Designing a minibinder against bacterial hemerythrin

This site on bacterial hemerythrin mixes nonpolar and charged side chains across helices and a glycine-rich loop. The chemical problem is to cover the greasy surface while accommodating the charges beside it. The starting binder is a 70-residue, three-helix design. Every structure here, and every gain, loss or tie, is a computed estimate rather than a measurement.

Target: MKSMDRLVAEHDVIERGLALLDKAVRRIEAGESLPDGFAQWAPEFFRQFADTCHHAKEEDLLFPLMQERGVPGDGGPIGVMLQEHDAGRACVGRMREAGAADPFDGDAFAAAAREFVPLLQQHIFKENQVLFPMATRLFSEADDEELNSRFSRVEEERNLAGMQERYDAEVTRWEGELG

Starting binder: LKREMRRLLDRLFRLFIELIKEGDYDDEMRKLWSLFFSSTGGNEDRFWRSLKRTIRRLERLLRRLERRKR

The predicted pose of the binder on its target:
Amino acid sequence: MKSMDRLVAEHDVIERGLALLDKAVRRIEAGESLPDGFAQWAPEFFRQFADTCHHAKEEDLLFPLMQERGVPGDGGPIGVMLQEHDAGRACVGRMREAGAADPFDGDAFAAAAREFVPLLQQHIFKENQVLFPMATRLFSEADDEELNSRFSRVEEERNLAGMQERYDAEVTRWEGELG
Amino acid sequence: LKREMRRLLDRLFRLFIELIKEGDYDDEMRKLWSLFFSSTGGNEDRFWRSLKRTIRRLERLLRRLERRKR
């Protein structure tokens, strides 16, 4: 199903970013410095790509369609995913504040990242292995076509076209520096 | 292992769809889904045990529904 494959491809980029955060946490805990600009880049990457682009498509388009097809909107899987989206936003906000601090607040950055990484890893695992396969069984081919069309429209309206390619390249550059 | 996981998920999805069609996705089903999805950490073994438990509970609920017949 094209719509789900698209979201999974976005998850792959996000998970590489999570691996970078995990390396950054280990450096901070070892008393090492981070490459210049990483602590400012990482929160913005997650805020724009993982939240503004990816989670917005889930919250505004995917989850409402699943509810139309019978999945409970509260107290069930969608409710848990939404709660985890909110928890993730709070972690990103804390990382952003720590990364913008002068002097850099490495302890606060690491604490927020240490909470965020496992939260989002488990979140992505549940979406990839359970939620998206469930949606695939509920959705018709016409549902998939409509959802994929709406994903593209939201990306165009929010000026997010090409964002995955750009962030893929940025993640690759940081992998070379933190690697 | 991945094939077994896929088979269990397919069974879970079939049972879930049947319960939706019967209109019997009440508080018990919501609690089972919330428990299953509220797992923390990346422990695959814990996920598998929760999945198997969820499937067994959903199967029991479906059998009760079939025996009662409206």

Each candidate adds binder mutations to the reference, the best design up to that point.

1. Problem: What does F13T do in helix 1? Solution: Predicted affinity is higher, and this becomes the reference. F13 covers target V130, P133, M134 and R137, whereas threonine keeps only M134. Binder D10 loses its salt bridge to target R137, but binder L12, R14 and I17 gain packing. Removing the ring may let the helix settle more snugly.

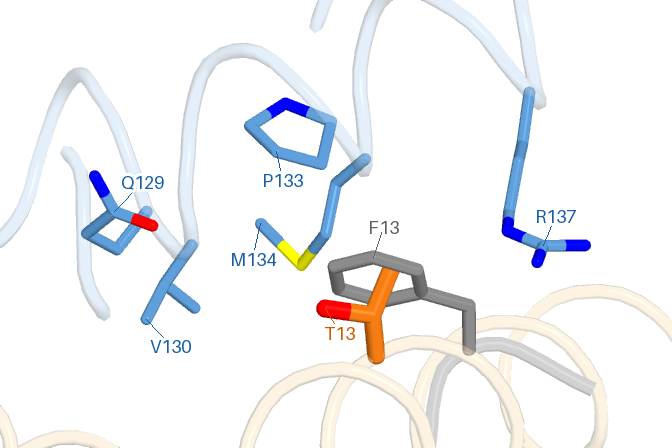
F13T beside target V130, P133, M134 and R137, with the old side chain gray, the new one orange and target residues blue. In every panel, a dashed line is a polar contact in that particular model; the description keeps to bonds found in a majority of the models.

2. Problem: How does I17W/I20L fare in helix 1? Solution: Predicted affinity is much lower, with no reliable placement of the binder. In the reference, I17 meets target M134, R137 and L138, and I20 meets target G70 and V71. Tryptophan may crowd this patch, though either mutation could be responsible.

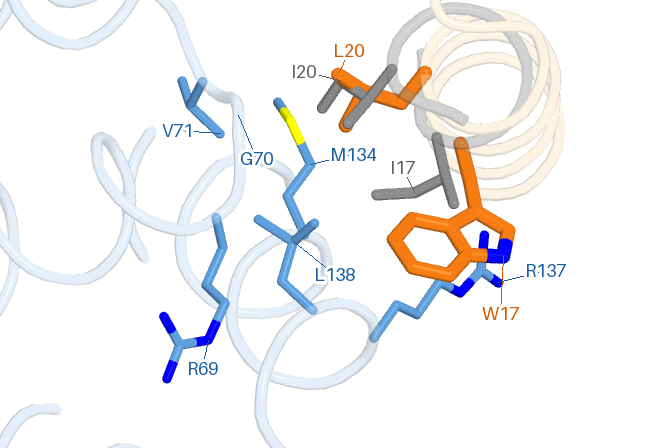
I17W/I20L near target G70, V71, M134 and L138.

3. Problem: What follows from L12M/I20R/F47L, in helices 1 and 3? Solution: Modelled affinity is far lower, and the binding geometry is uncertain. The original residues touch target V130, G70/V71 and F125, respectively. Arginine's charge beside a nonpolar valine is a plausible cause, but is not tested alone.

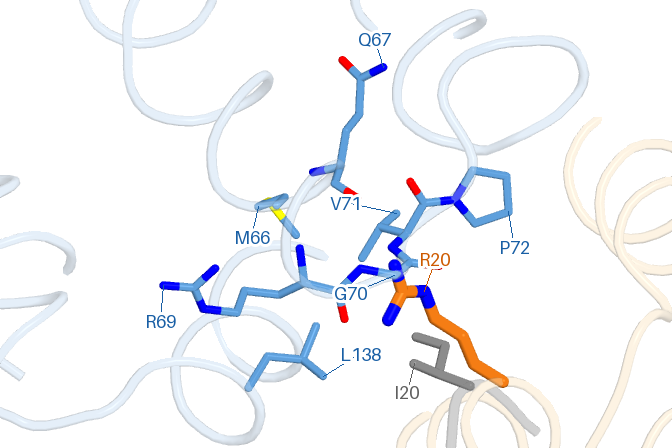
I20R, laid onto the reference pose, near target G70, V71 and L138.

4. Problem: What about L1Y at the amino terminus? Solution: Predicted affinity is lower. Leucine rests against target F125, while tyrosine finds no lasting partner, so the larger, more polar ring apparently forfeits a useful hydrophobic contact.

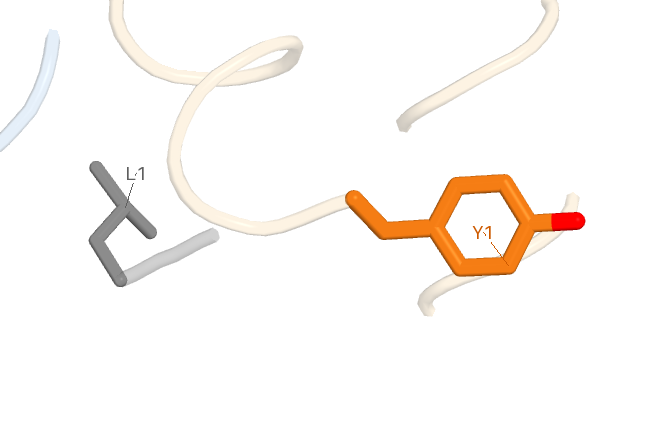
L1Y, with the old binder laid onto the new pose and no target residue near enough to draw.

5. Problem: How does F37I/S39K compare, in helix 2? Solution: It has lower predicted affinity and no dependable pose. F37 nestles among target P77, V80, M81, K126 and V130, while S39 has no steady partner. Isoleucine may underfill the ring's space, although lysine could contribute too.

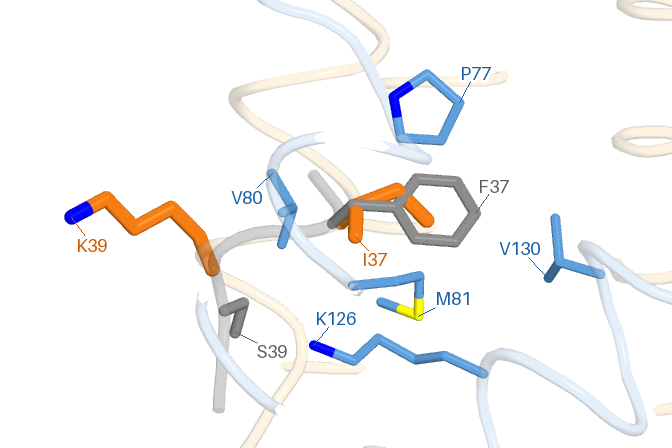
F37I/S39K near target P77, V80, M81, K126 and V130.

6. Problem: What happens with L1T/F37Q, at the terminus and in helix 2? Solution: Computed affinity is lower. Position 1 loses target F125. Q37 hydrogen-bonds to target E84 and still touches K126, but abandons the nonpolar cluster. The binder shifts, and its W33 leaves target M134. The new hydrogen bond seems a poor trade for the lost packing.

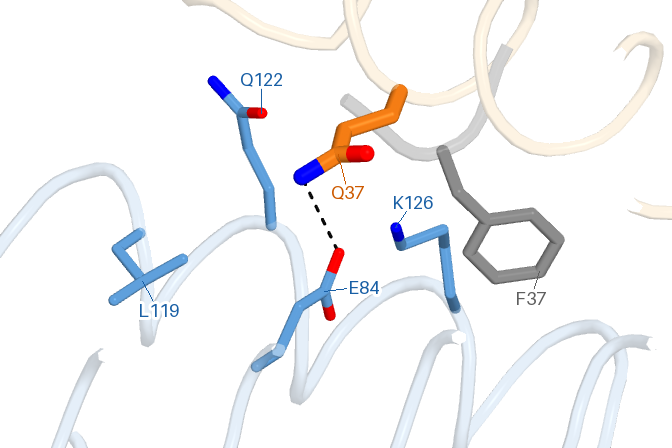
F37Q near target E84, Q122 and K126, with the old binder laid onto the new pose.

7. Problem: What does S39V/G41V do at the end of helix 2 and in the next loop? Solution: Predicted affinity is essentially unchanged, so the reference stays. V39 grazes target K126, and V41 rests on target Q122, which glycine only brushes. Nonpolar groups may gain little against these polar neighbors.

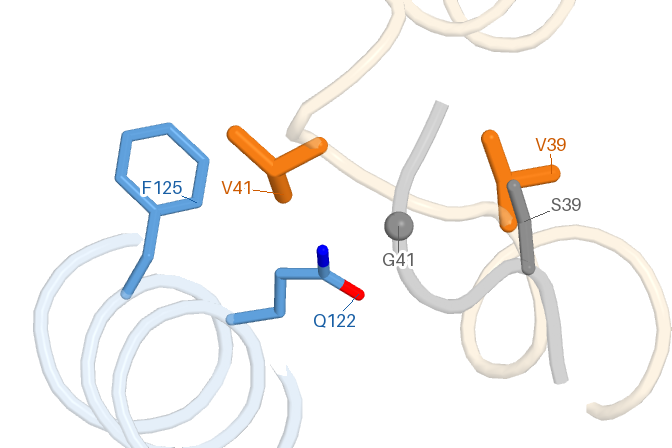
S39V/G41V near target Q122 and F125, with the old binder laid onto the new pose.

8. Problem: How does I20P/F37S fare, in helices 1 and 2? Solution: Predicted affinity is much lower, and no trustworthy complex emerges. Proline can disrupt the helix facing target G70 and V71, while serine is too small to replace the ring among target P77, V80 and M81. Either could explain the loss.

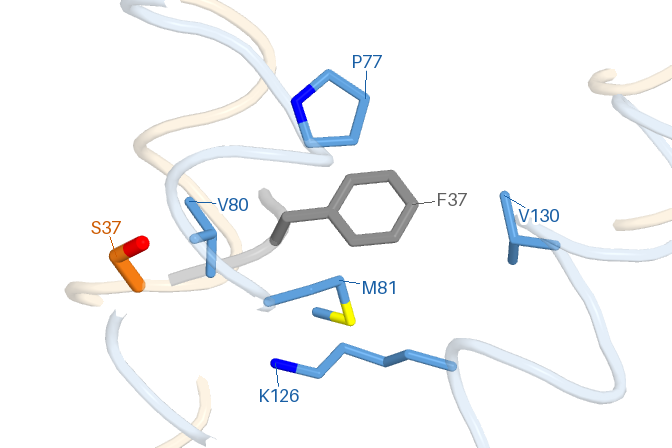
F37S, laid onto the reference pose, near target P77, V80, M81 and V130.

9. Problem: What is the effect of L9I/L12M in helix 1? Solution: Modelled affinity is about level, and neither mutation is kept. Position 9 still meets target Q129, and position 12 target V130. Similar-sized hydrophobic side chains appear interchangeable here.

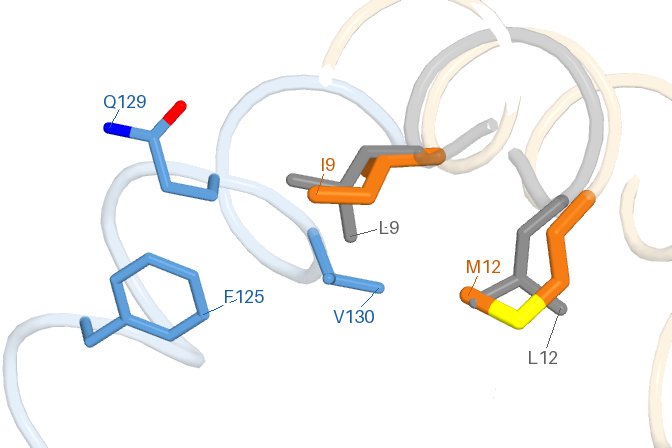
L9I/L12M beside target F125, Q129 and V130.

10. Problem: What does R14E/I17V do in helix 1? Solution: Predicted affinity is higher, and both mutations enter the reference. R14 places a positive charge near target R137. Glutamate removes that repulsion, though it only skims R137. V17 keeps target M134 and R137 but loses L138, and binder L9 gains target F125. Charge relief is a plausible explanation, but the two effects are not separated.

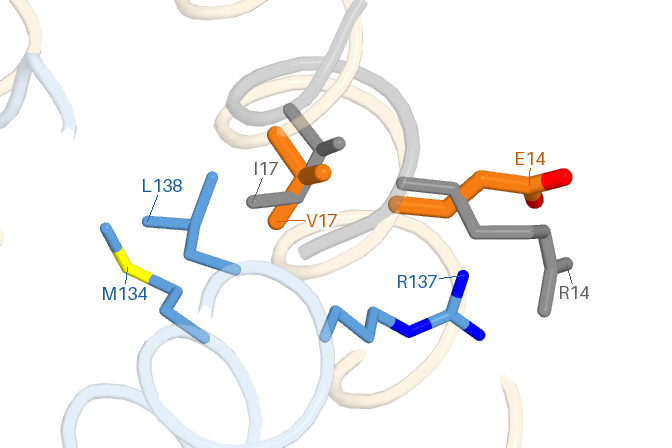
R14E/I17V near target M134, R137 and L138.

11. Problem: How does I20H/Y25L compare, in helix 1 and the following loop? Solution: Computed affinity is far lower, with no settled pose. I20 now spans target G70, V71 and L138, and Y25 lies against target P72. Polar histidine may suit the first patch poorly, and leucine lacks a flat ring to cover the proline.

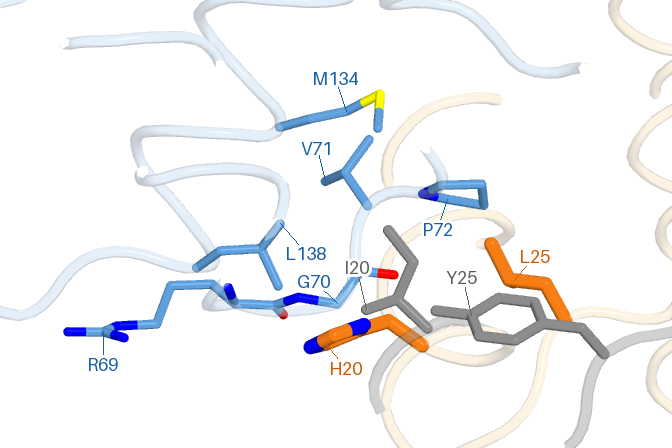
I20H/Y25L, laid onto the reference pose, near target G70, V71, P72 and L138.

12. Problem: What about T40M in the loop after helix 2? Solution: Predicted affinity hardly moves, and the reference keeps threonine. Its hydrogen bond to target K126 gives way to a backbone hydrogen bond with target Q122, and packing extends from K126 to Q122 and F125. The gains and loss may cancel.

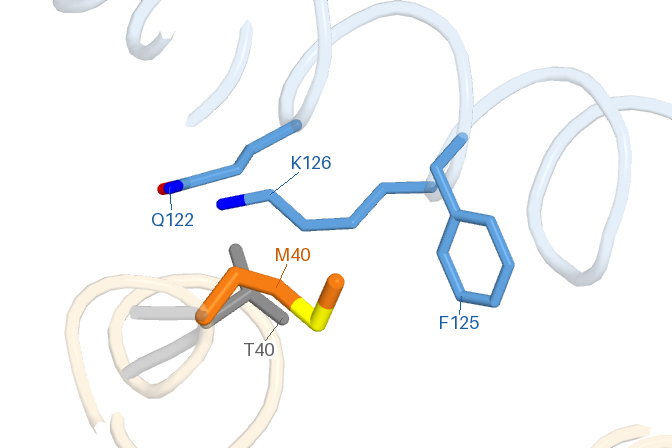
T40M beside target Q122, F125 and K126.

13. Problem: What follows from S34T/F47L/R70Q, in helix 2, helix 3 and the tail? Solution: Predicted affinity is higher, so all three are carried forward. T34, like serine, only brushes target G75, and L47 keeps target F125. Neither residue at binder position 70 engages the target, and binder L1 loses F125. These contacts do not explain the gain.

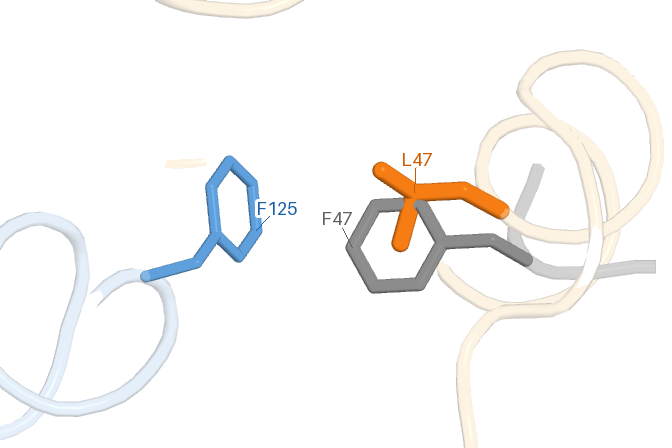
F47L beside target F125.

14. Problem: How does L9M/F16W/I20V fare in helix 1? Solution: Modelled affinity is much lower. M9 and V20 keep their predecessors' partners, but W16 holds only target M134, losing V130. Binder F37 trades target L131 for M81. Tryptophan may fit awkwardly, or valine may pack less tightly; no single cause is isolated.

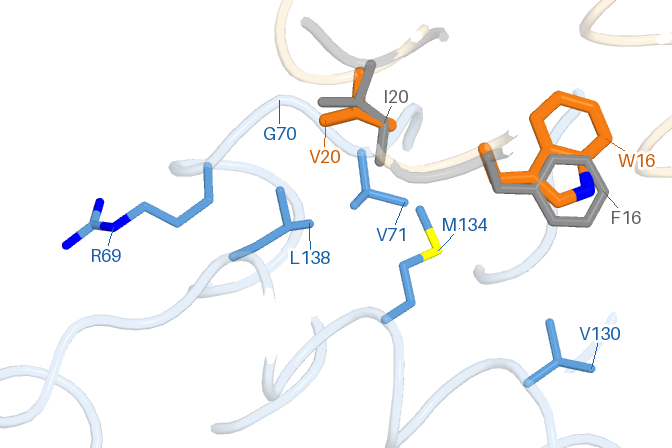
F16W/I20V near target V71, V130, M134 and L138.

15. Problem: What happens with T13L/F16M/F36Q, in helices 1 and 2? Solution: Predicted affinity is far lower. L13 retains target P133, M134 and R137, and M16 retains target V130 and M134, but Q36 loses F36's contact with V130. Uncovering that valine may be costly, as may renewed bulk at position 13.

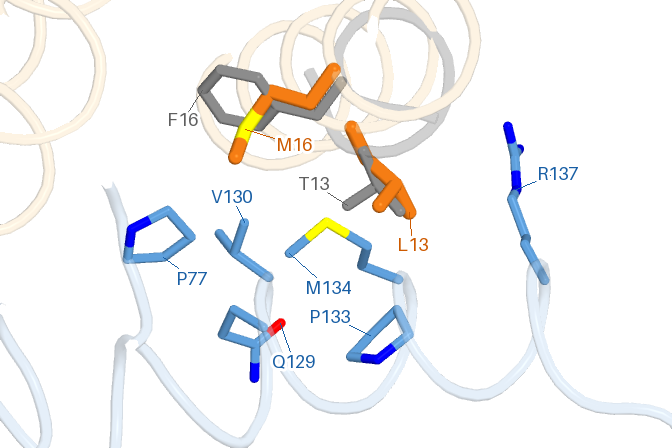
T13L/F16M near target V130, P133, M134 and R137.

16. Problem: What does W33Y/F36N do in helix 2? Solution: Computed affinity is much lower. W33 bridges target P72, G76, P77 and M134, whereas in the shifted pose Y33 meets P77, V80 and K126. N36 loses target V130, and binder F37 loses target P77, V80 and its backbone hydrogen bond to K126. The pair appears to unseat the helix.

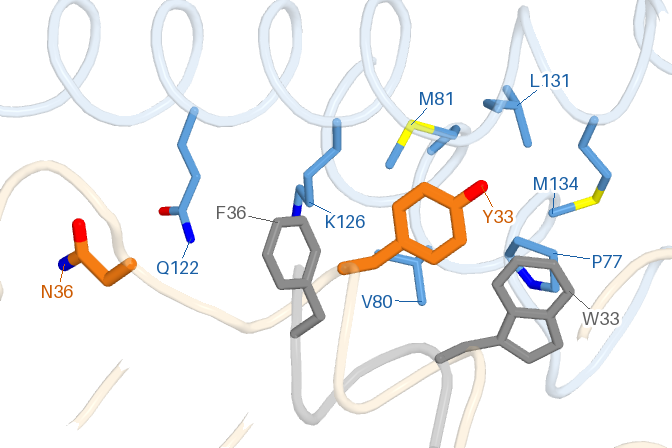
W33Y/F36N near target P77, V80, K126 and M134, with the old binder laid onto the new pose.

17. Problem: How does W33M/S38Q compare, in helix 2? Solution: Predicted affinity is higher, making this the reference. M33 gives up target G76 but keeps P72, P77 and M134. Q38 lies against target V80, which serine only grazes. Binder V17 and K21 gain target L138, and binder R30 gains P72. Flexible methionine and longer glutamine may together allow a closer fit.

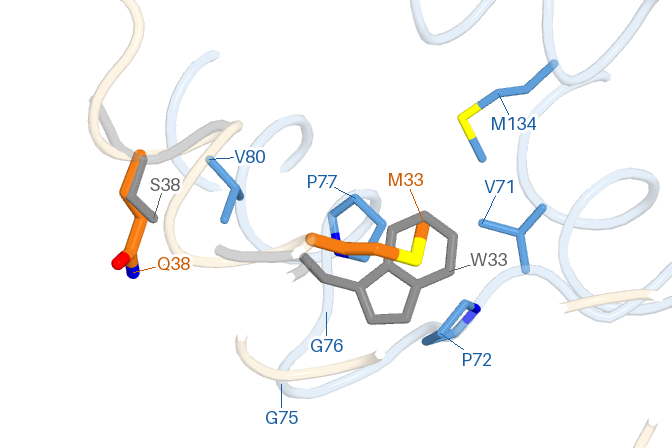
W33M/S38Q near target P72, P77, V80 and M134.

Candidate 17 is the best design overall, carrying F13T/R14E/I17V/W33M/S34T/S38Q/F47L/R70Q. Its predicted affinity is much higher than that of the start, and its interface is modelled with confidence.

Final binder: LKREMRRLLDRLTELFVELIKEGDYDDEMRKLMTLFFQSTGGNEDRLWRSLKRTIRRLERLLRRLERRKQ

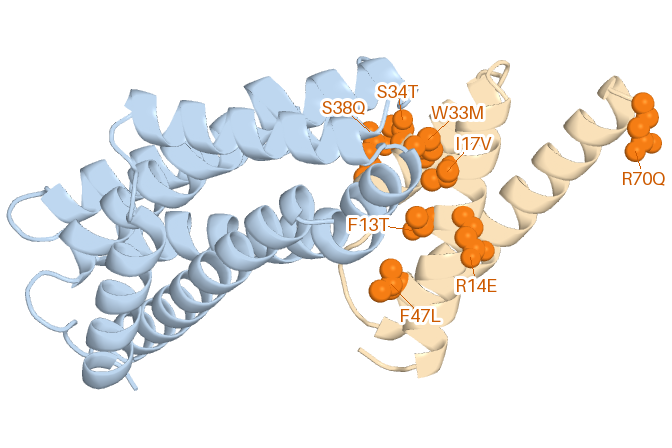
The final complex, with the target pale blue, the binder pale orange and side chains that differ from the start as orange spheres.

The predictions favor a hydrophobic center built from helices 1 and 2. Binder F37 sits among target P77, V80, M81, V130 and L131, with a backbone hydrogen bond to K126. Binder L12, F16 and F36 cover target V130, I20 meets target V71 and L138, and Y25 and M33 meet target P72. Leucines at binder positions 9 and 47 cover target F125. At the edges, binder R6 hydrogen-bonds to target Q129, binder R30 and T34 to the backbone of target G75, and Q38 rests on target V80.

Near target M134, the predictions favor modest side chains, such as binder T13, V17 and M33, with no positive charge at binder position 14 beside target R137. They argue against tryptophan at binder position 16 or 17, polar residues at 36, and replacing I20 or F37, although each of these warnings comes from combined mutations. Extra contacts around binder positions 39 to 41 bring no predicted benefit.